The target is a Toprim domain-containing protein from Candidatus Woesearchaeota, possibly a single domain of it. The site spans helix, strand and loop surfaces, mixing charged side chains with nonpolar ones. The binder is a 126-residue nanobody, numbered sequentially rather than by an antibody scheme.

Target sequence: MVAVEDKVFVEDALMRLRDSGMLVIVEGPKDEVALRALGIERVVHLRGNLVLFSEQVAAVADEVALLTDLDAEGKKLYGQLSQHLSRNGVRVDNKFRNVLFRHSTLRQIEGMVGYLGRNATD

Starting nanobody: QVQLQESGGGLVQAGGSLRLSCAASERIFRRYTMGWFRQGPGKEREFAAAILRKGDITYYADSVKGRFTISRDNDKNTVYLQMNSLKPDDTAVYYCAAGDYIAVDGLTEGFRPNYWGQGTQVTVSS

All structures and binding effects here are computed, not measured. Mutations are always in the nanobody, and each mutant is compared with the parent, the best design up to that point.

## Mutant 1

Q: The starting nanobody has no reliable modelled pose. What does R31W in CDR1 do?

A: Predicted binding is greatly improved, and this mutant becomes the parent. W31 lies against the target's G21, E41 and R42, and its backbone hydrogen-bonds to R42. There are no trustworthy earlier contacts for comparison, but a broad, uncharged ring plausibly suits the exposed backbone at a glycine and the nonpolar stems of the two charged residues.

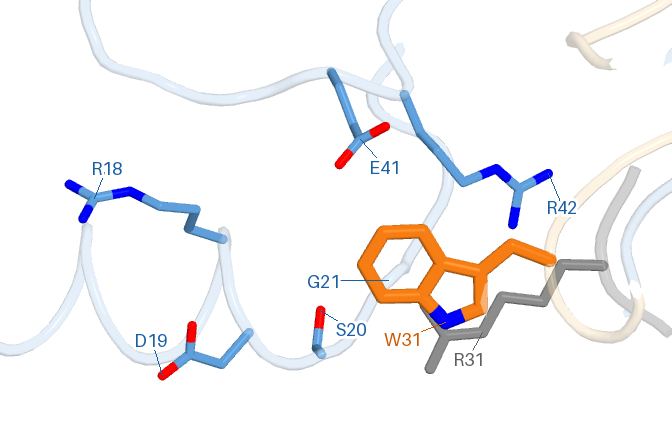
R31W near target G21, E41 and R42, with the old side chain gray, the new one orange and target residues blue. These views use one predicted model apiece and draw its polar contacts as dashes; the description keeps to bonds found in a majority of the models.

## Mutant 2

Q: What follows from K54L in CDR2 together with D100F in CDR3?

A: Predicted binding is sharply reduced, so the parent stays. In the parent, K54 forms a salt bridge with target D62 and hydrogen-bonds to the backbone of A58, while D100 pairs with target R42 and touches L23. Neither nonpolar replacement can form a salt bridge. That is a likely cause, but the mutant has no dependable pose and the two effects cannot be separated.

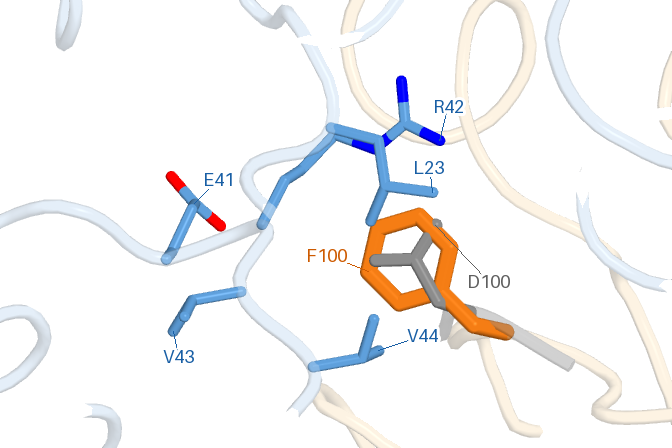
D100F near target L23, R42 and V44, with the mutant laid onto the parent's pose.

## Mutant 3

Q: How does the CDR3 pair Y101V and V104I fare?

A: The pair greatly reduces predicted binding and is dropped. The parent's Y101 only grazes target V60, whereas V104 rests against target L52, F53 and Q56. The mutant cannot be placed with confidence. Tyrosine may support the loop's shape, or isoleucine may fit poorly, but the contacts do not decide between these.

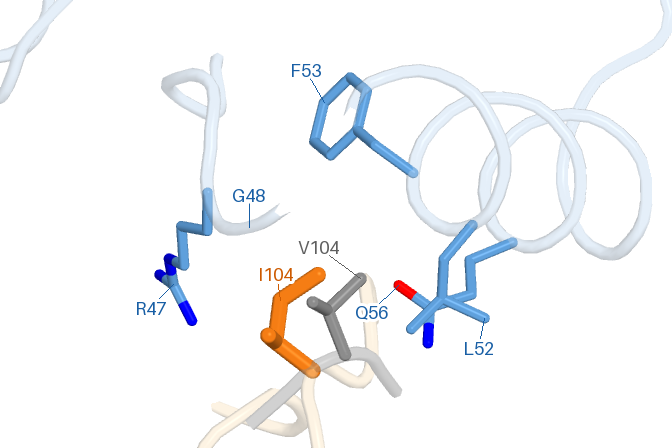
V104I beside target L52, F53 and Q56.

## Mutant 4

Q: What happens when CDR1 takes Y32F and T33S?

A: Predicted binding is improved, and both mutations pass into the new parent. F32 still lies against target E41 and R42 but gives up the tyrosine's hydrogen bond to E41. S33, like the threonine, just brushes target V60.

Elsewhere, the nanobody's R53 meets target V60, its A103 backbone hydrogen-bonds to target Q56, and its D100 leaves target L23. The mutated residues' own contacts do not explain the gain, which may come from a small reseating of the loops.

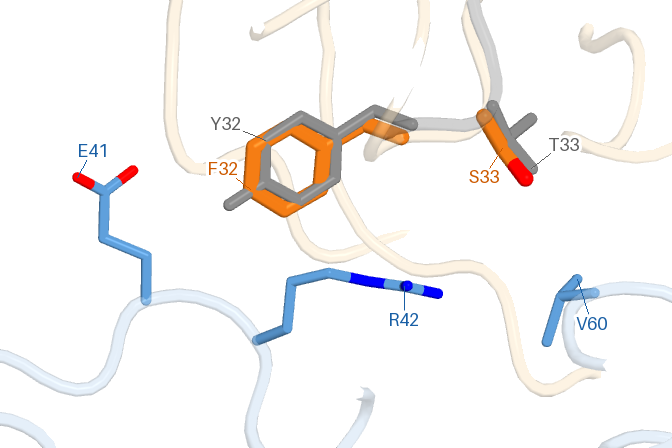
Y32F and T33S with target E41, R42 and V60.

## Mutant 5

Q: What is the effect of R112N, N114Y and Y115Q at the end of CDR3?

A: There is a large reduction in predicted binding, and the parent is kept. N112 touches target V44 and removes a positive charge from beside target R47, which might be expected to help. However, N114 and Y115 both hydrogen-bonded to target E41, the former through the target's backbone. Y114 instead leans on R36, E41 and R42, and Q115 hardly reaches E41.

The nanobody's W31 also loses its side-chain contact with target E41 and R42. Disruption around E41 probably outweighs any benefit.

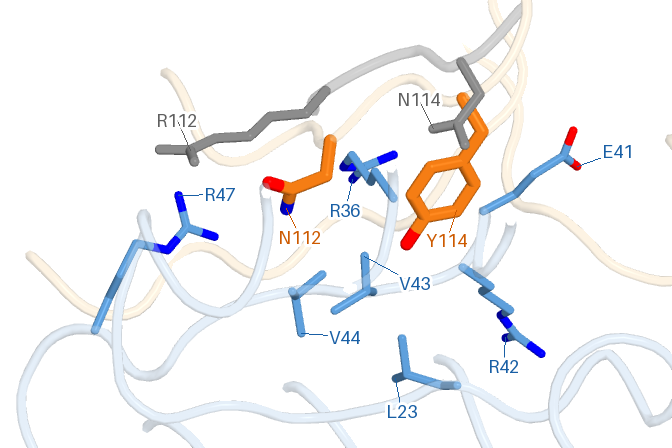
N114Y and R112N among target R36, E41, R42, V44 and R47.

## Mutant 6

Q: How do A103I and V104L in CDR3 affect the design?

A: They reduce predicted binding and are not retained. I103 preserves the backbone hydrogen bond to target Q56. L104 keeps the valine's contacts with target R47, L52 and F53 but loses Q56, and the nanobody's D105 loses its salt bridge to R47. The added bulk may shift the loop, though neither mutation can be singled out.

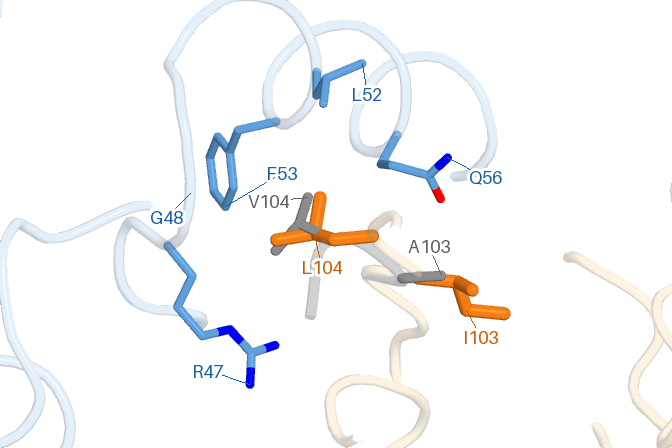
V104L and A103I near target R47, L52, F53 and Q56.

## Mutant 7

Q: What does W31R do in the current parent?

A: Predicted binding is strongly reduced, so tryptophan stays. R31 forms a salt bridge with target E41, but the ring's contacts with G21, E41 and R42 disappear, along with the backbone hydrogen bond to R42. This single mutation suggests that covering the patch is worth more than adding one exposed charge pair.

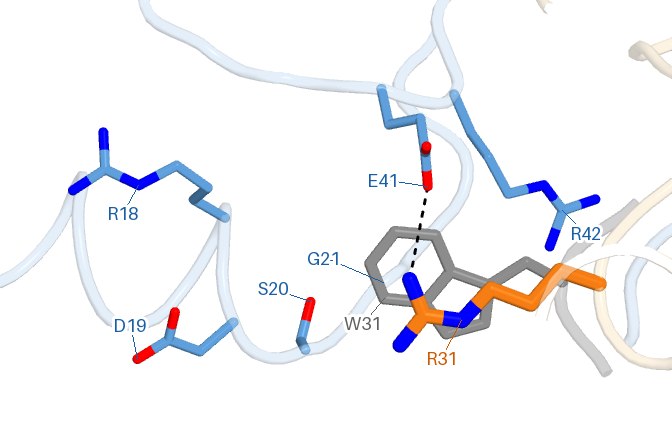
W31R beside target G21, E41 and R42.

## Mutant 8

Q: What comes of combining W31Y in CDR1 with D105M and N114Y in CDR3?

A: The combination greatly reduces predicted binding, and the parent stands. Y31 keeps the backbone hydrogen bond to target R42 but not the tryptophan's side-chain contacts. M105 trades a salt bridge with target R47 for a backbone hydrogen bond to it, and lies along V44, H45 and R47. Y114 touches target E41 and R42 but loses the asparagine's bond to the E41 backbone.

New polar contacts elsewhere, including nanobody R53 with target D62, do not compensate. The smaller ring may contribute, but all three positions give something up.

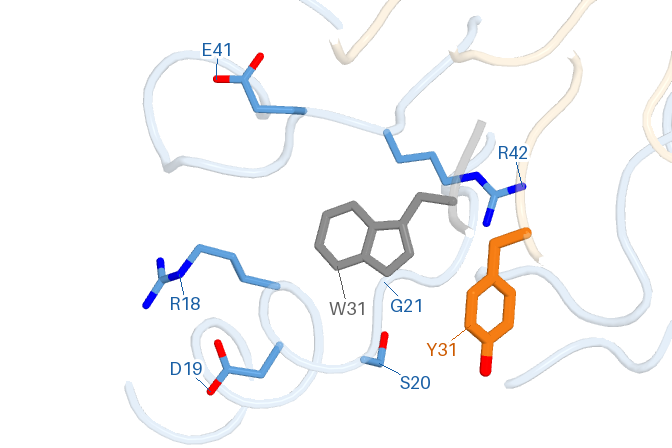
W31Y near target G21, E41 and R42.

## Mutant 9

Q: What is the result of K54V in CDR2?

A: Predicted binding is much reduced, and lysine is kept. Valine still touches target A59, V60 and A61 and makes a backbone-to-backbone hydrogen bond with A59. It cannot replace the lysine's salt bridge to D62 or its bond to the A58 backbone, and the nanobody's W31 and V104 also lose contacts. The position appears to need lysine's reach and charged tip, consistent with the earlier K54L mutant.

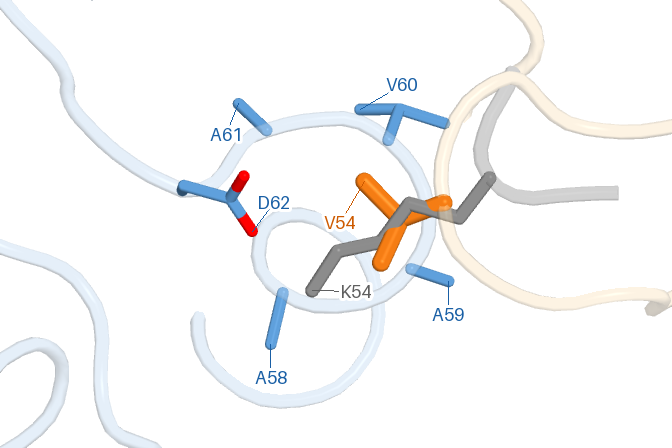
K54V against target A58 through D62.

## Mutant 10

Q: How does CDR3 respond to D100E with V104L?

A: Predicted binding is essentially unchanged, so the parent remains. E100 preserves the salt bridge to target R42 and the contact with V44, and also reaches L23. L104 meets the same target residues as valine: R47, L52, F53 and Q56.

The nanobody's D105 again loses its bridge to target R47, and I102 leaves target V44. Both mutations conserve chemistry and seem tolerated, which points toward A103I, or its pairing with leucine, as the trouble in mutant 6.

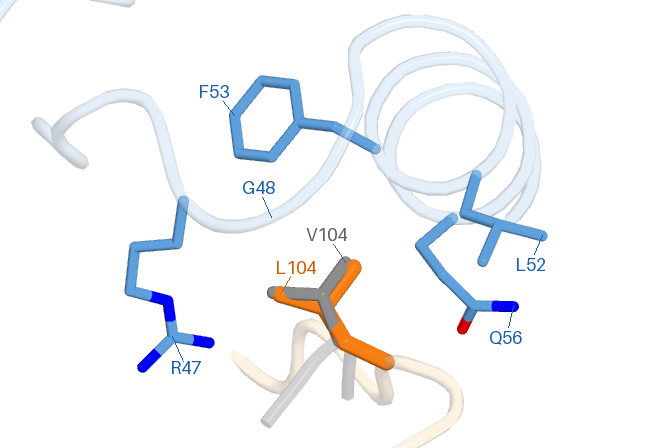
V104L next to target R47, L52, F53 and Q56.

## Mutant 11

Q: What do L107S, T108P and G110E in CDR3 do?

A: Predicted binding is improved, and all three enter the new parent. None of the original residues has a stable target contact, nor do S107 and P108. E110 makes a salt bridge with target R47, while the nanobody's D105 loses its own bridge there, and A103 and V104 lose their contacts with target Q56.

Glutamate may be a better-placed partner for R47. Serine and proline could also help by altering the loop, so the credit cannot be assigned.

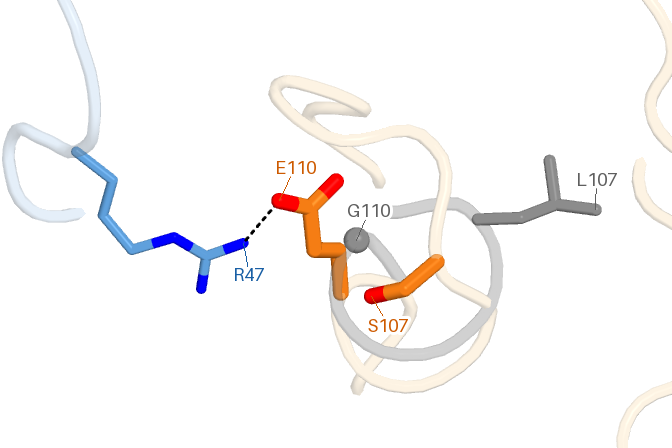
G110E and L107S with target R47.

## Mutant 12

Q: What happens with D100L in CDR3?

A: The mutation reduces predicted binding by a wide margin and is discarded. Aspartate touches target R42 and forms a salt bridge with it. Leucine contacts more of the target, reaching L23, R42, V43 and V44, but loses the bridge, and the nanobody's I102 comes away from V44. Taken with the glutamate and phenylalanine mutants, this suggests that negative charge matters more here than nonpolar contact.

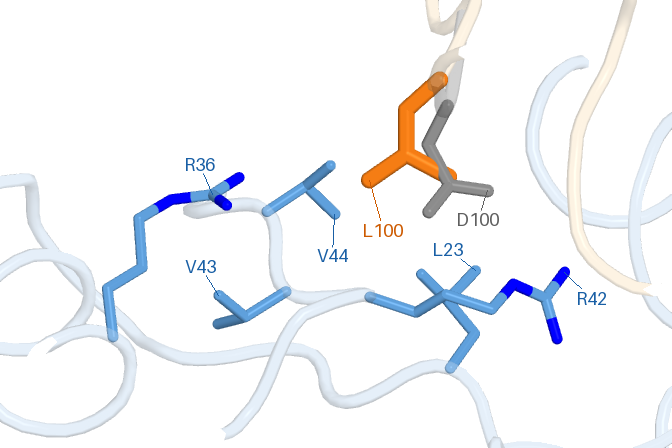
D100L among target L23, R42, V43 and V44.

## Mutant 13

Q: How does W31T in CDR1 fare alongside E110G in CDR3?

A: Predicted binding is reduced, and the parent is retained. Its W31 spans target D19, S20, G21, E41 and R42, whereas T31 touches only R42 and lacks the backbone hydrogen bond. G110 cannot form a salt bridge and scarcely meets target R47. Either loss could contribute. The contacts do not explain why the drop is milder than with W31R alone in an earlier parent.

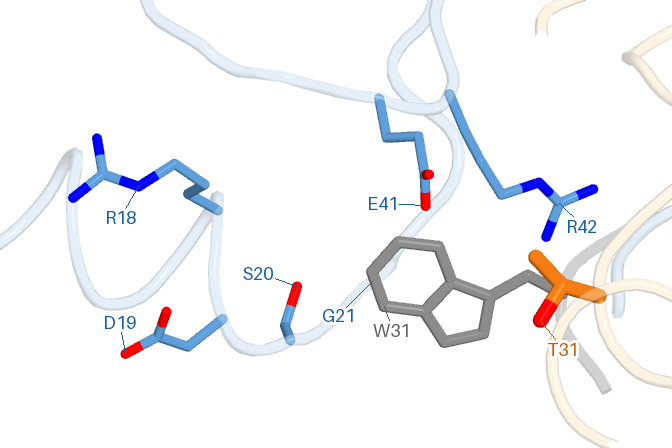
W31T near target D19, S20, G21, E41 and R42.

## Mutant 14

Q: What does CDR1 do with W31R and F32Y together?

A: A large reduction in predicted binding follows, and neither is kept. R31 gives up the tryptophan's broad footprint and backbone hydrogen bond, and puts its positive charge close to target R42. Y32 keeps the contact with R42 and regains a hydrogen bond to target E41, while nanobody R53 pairs with target D62. Given mutant 7, the change at position 31 is the likelier cause.

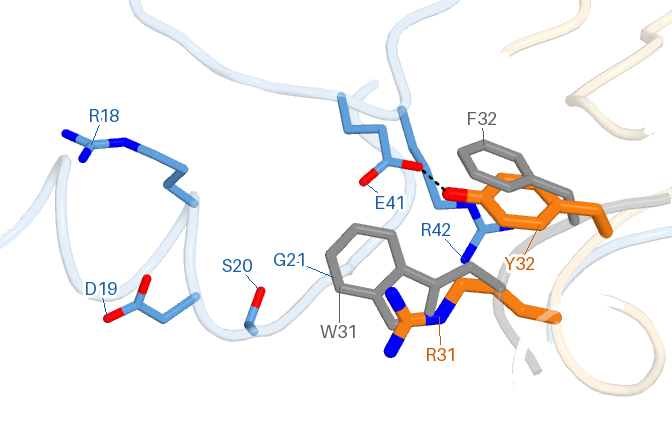
W31R and F32Y by target G21, E41 and R42.

## Mutant 15

Q: What is the effect of R27S in CDR1?

A: Predicted binding is greatly reduced, so arginine stays. R27 forms a salt bridge with target E41, while the short, neutral serine makes no lasting target contact. The nanobody's Y115 also stops resting against E41. Arginine probably both matches the glutamate's charge and helps hold neighboring residues around it.

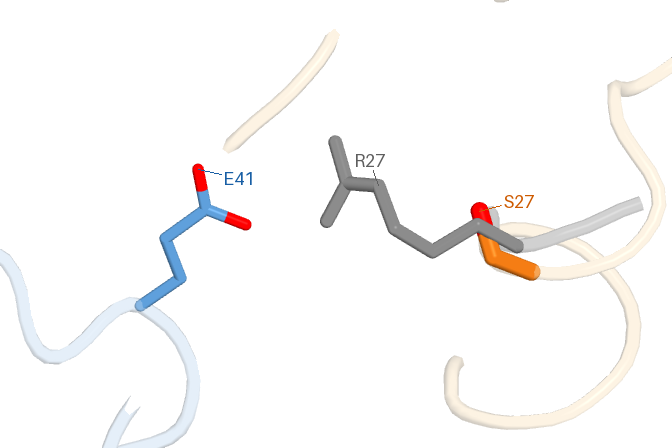
R27S opposite target E41.

## Mutant 16

Q: What results from I102V, V104T and E110L in CDR3?

A: These mutations sharply reduce predicted binding and are left behind. V102 keeps the isoleucine's contacts with target V44 and F53 but exchanges V57 for Q56. The more polar T104 retains only F53, losing target R47 and L52. L110 cannot pair with R47 and only skims it. Poorer nonpolar contact and the missing salt bridge are both plausible causes.

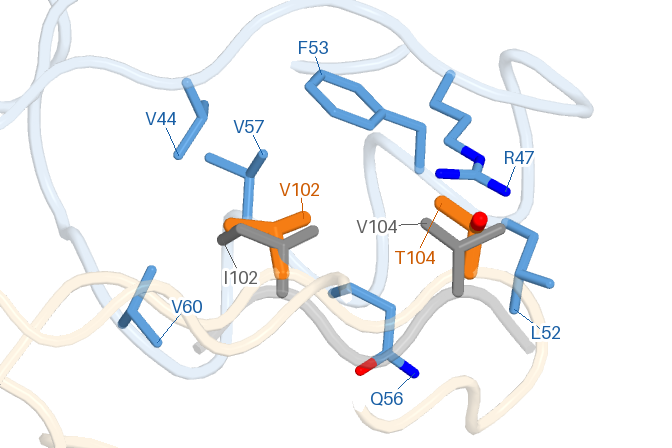
I102V and V104T near target V44, R47, L52, F53, Q56 and V57.

## Mutant 17

Q: How do L52K in CDR2 and Y115D in CDR3 fare?

A: Predicted binding is heavily reduced, and the parent holds. The nanobody's K52 keeps the leucine's contact with target V60 and adds a hydrogen bond to Q56. D115 loses both the tyrosine's hydrogen bond and its ring contact with target E41, which an aspartate would tend to repel. That loss echoes mutant 5, though a lysine beside the nonpolar V60 may also carry a cost.

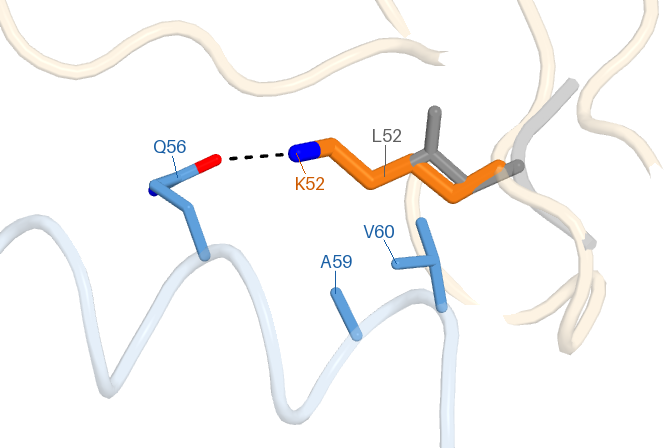
L52K near target Q56, A59 and V60.

## What the target wants

The best design is mutant 11, which carries R31W, Y32F, T33S, L107S, T108P and G110E. Its modelled interface is confident, and its predicted binding is greatly improved over the start.

Final nanobody: QVQLQESGGGLVQAGGSLRLSCAASERIFRWFSMGWFRQGPGKEREFAAAILRKGDITYYADSVKGRFTISRDNDKNTVYLQMNSLKPDDTAVYYCAAGDYIAVDGSPEEFRPNYWGQGTQVTVSS

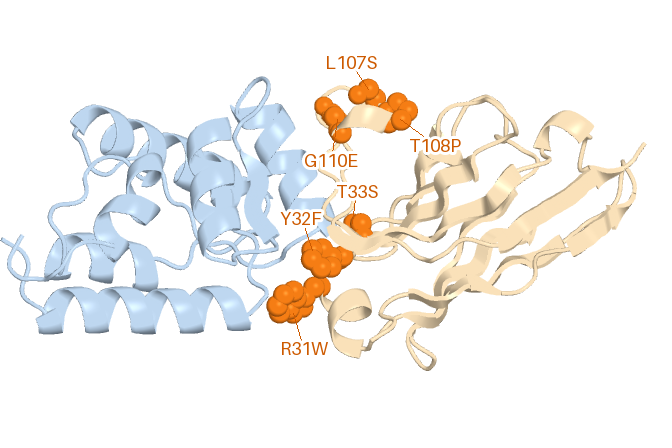
The final complex, with the target pale blue, the nanobody pale orange and side chains that differ from the start as orange spheres.

The predictions favor tryptophan at nanobody position 31, covering target D19 to G21, E41 and R42. They also favor three charge pairs, each supported by a single mutation: nanobody R27 with target E41, K54 with target D62, and an acidic residue at 100 with target R42.

With evidence only from combined mutations, they favor nanobody F32 against target R42, E110 opposite target R47, and N114 and Y115 hydrogen-bonding to target E41. Medium-sized nonpolar side chains at 102 and 104 appear to suit the patch formed by target V44, L52, F53 and V57.

The predictions argue against arginine at 31 and against trading the charged side chains at 27, 54 or 100 for neutral ones, even when the replacement touches more of the target. Extra bulk at 103 and changes that strip hydrogen bonds from target E41 also look unfavorable.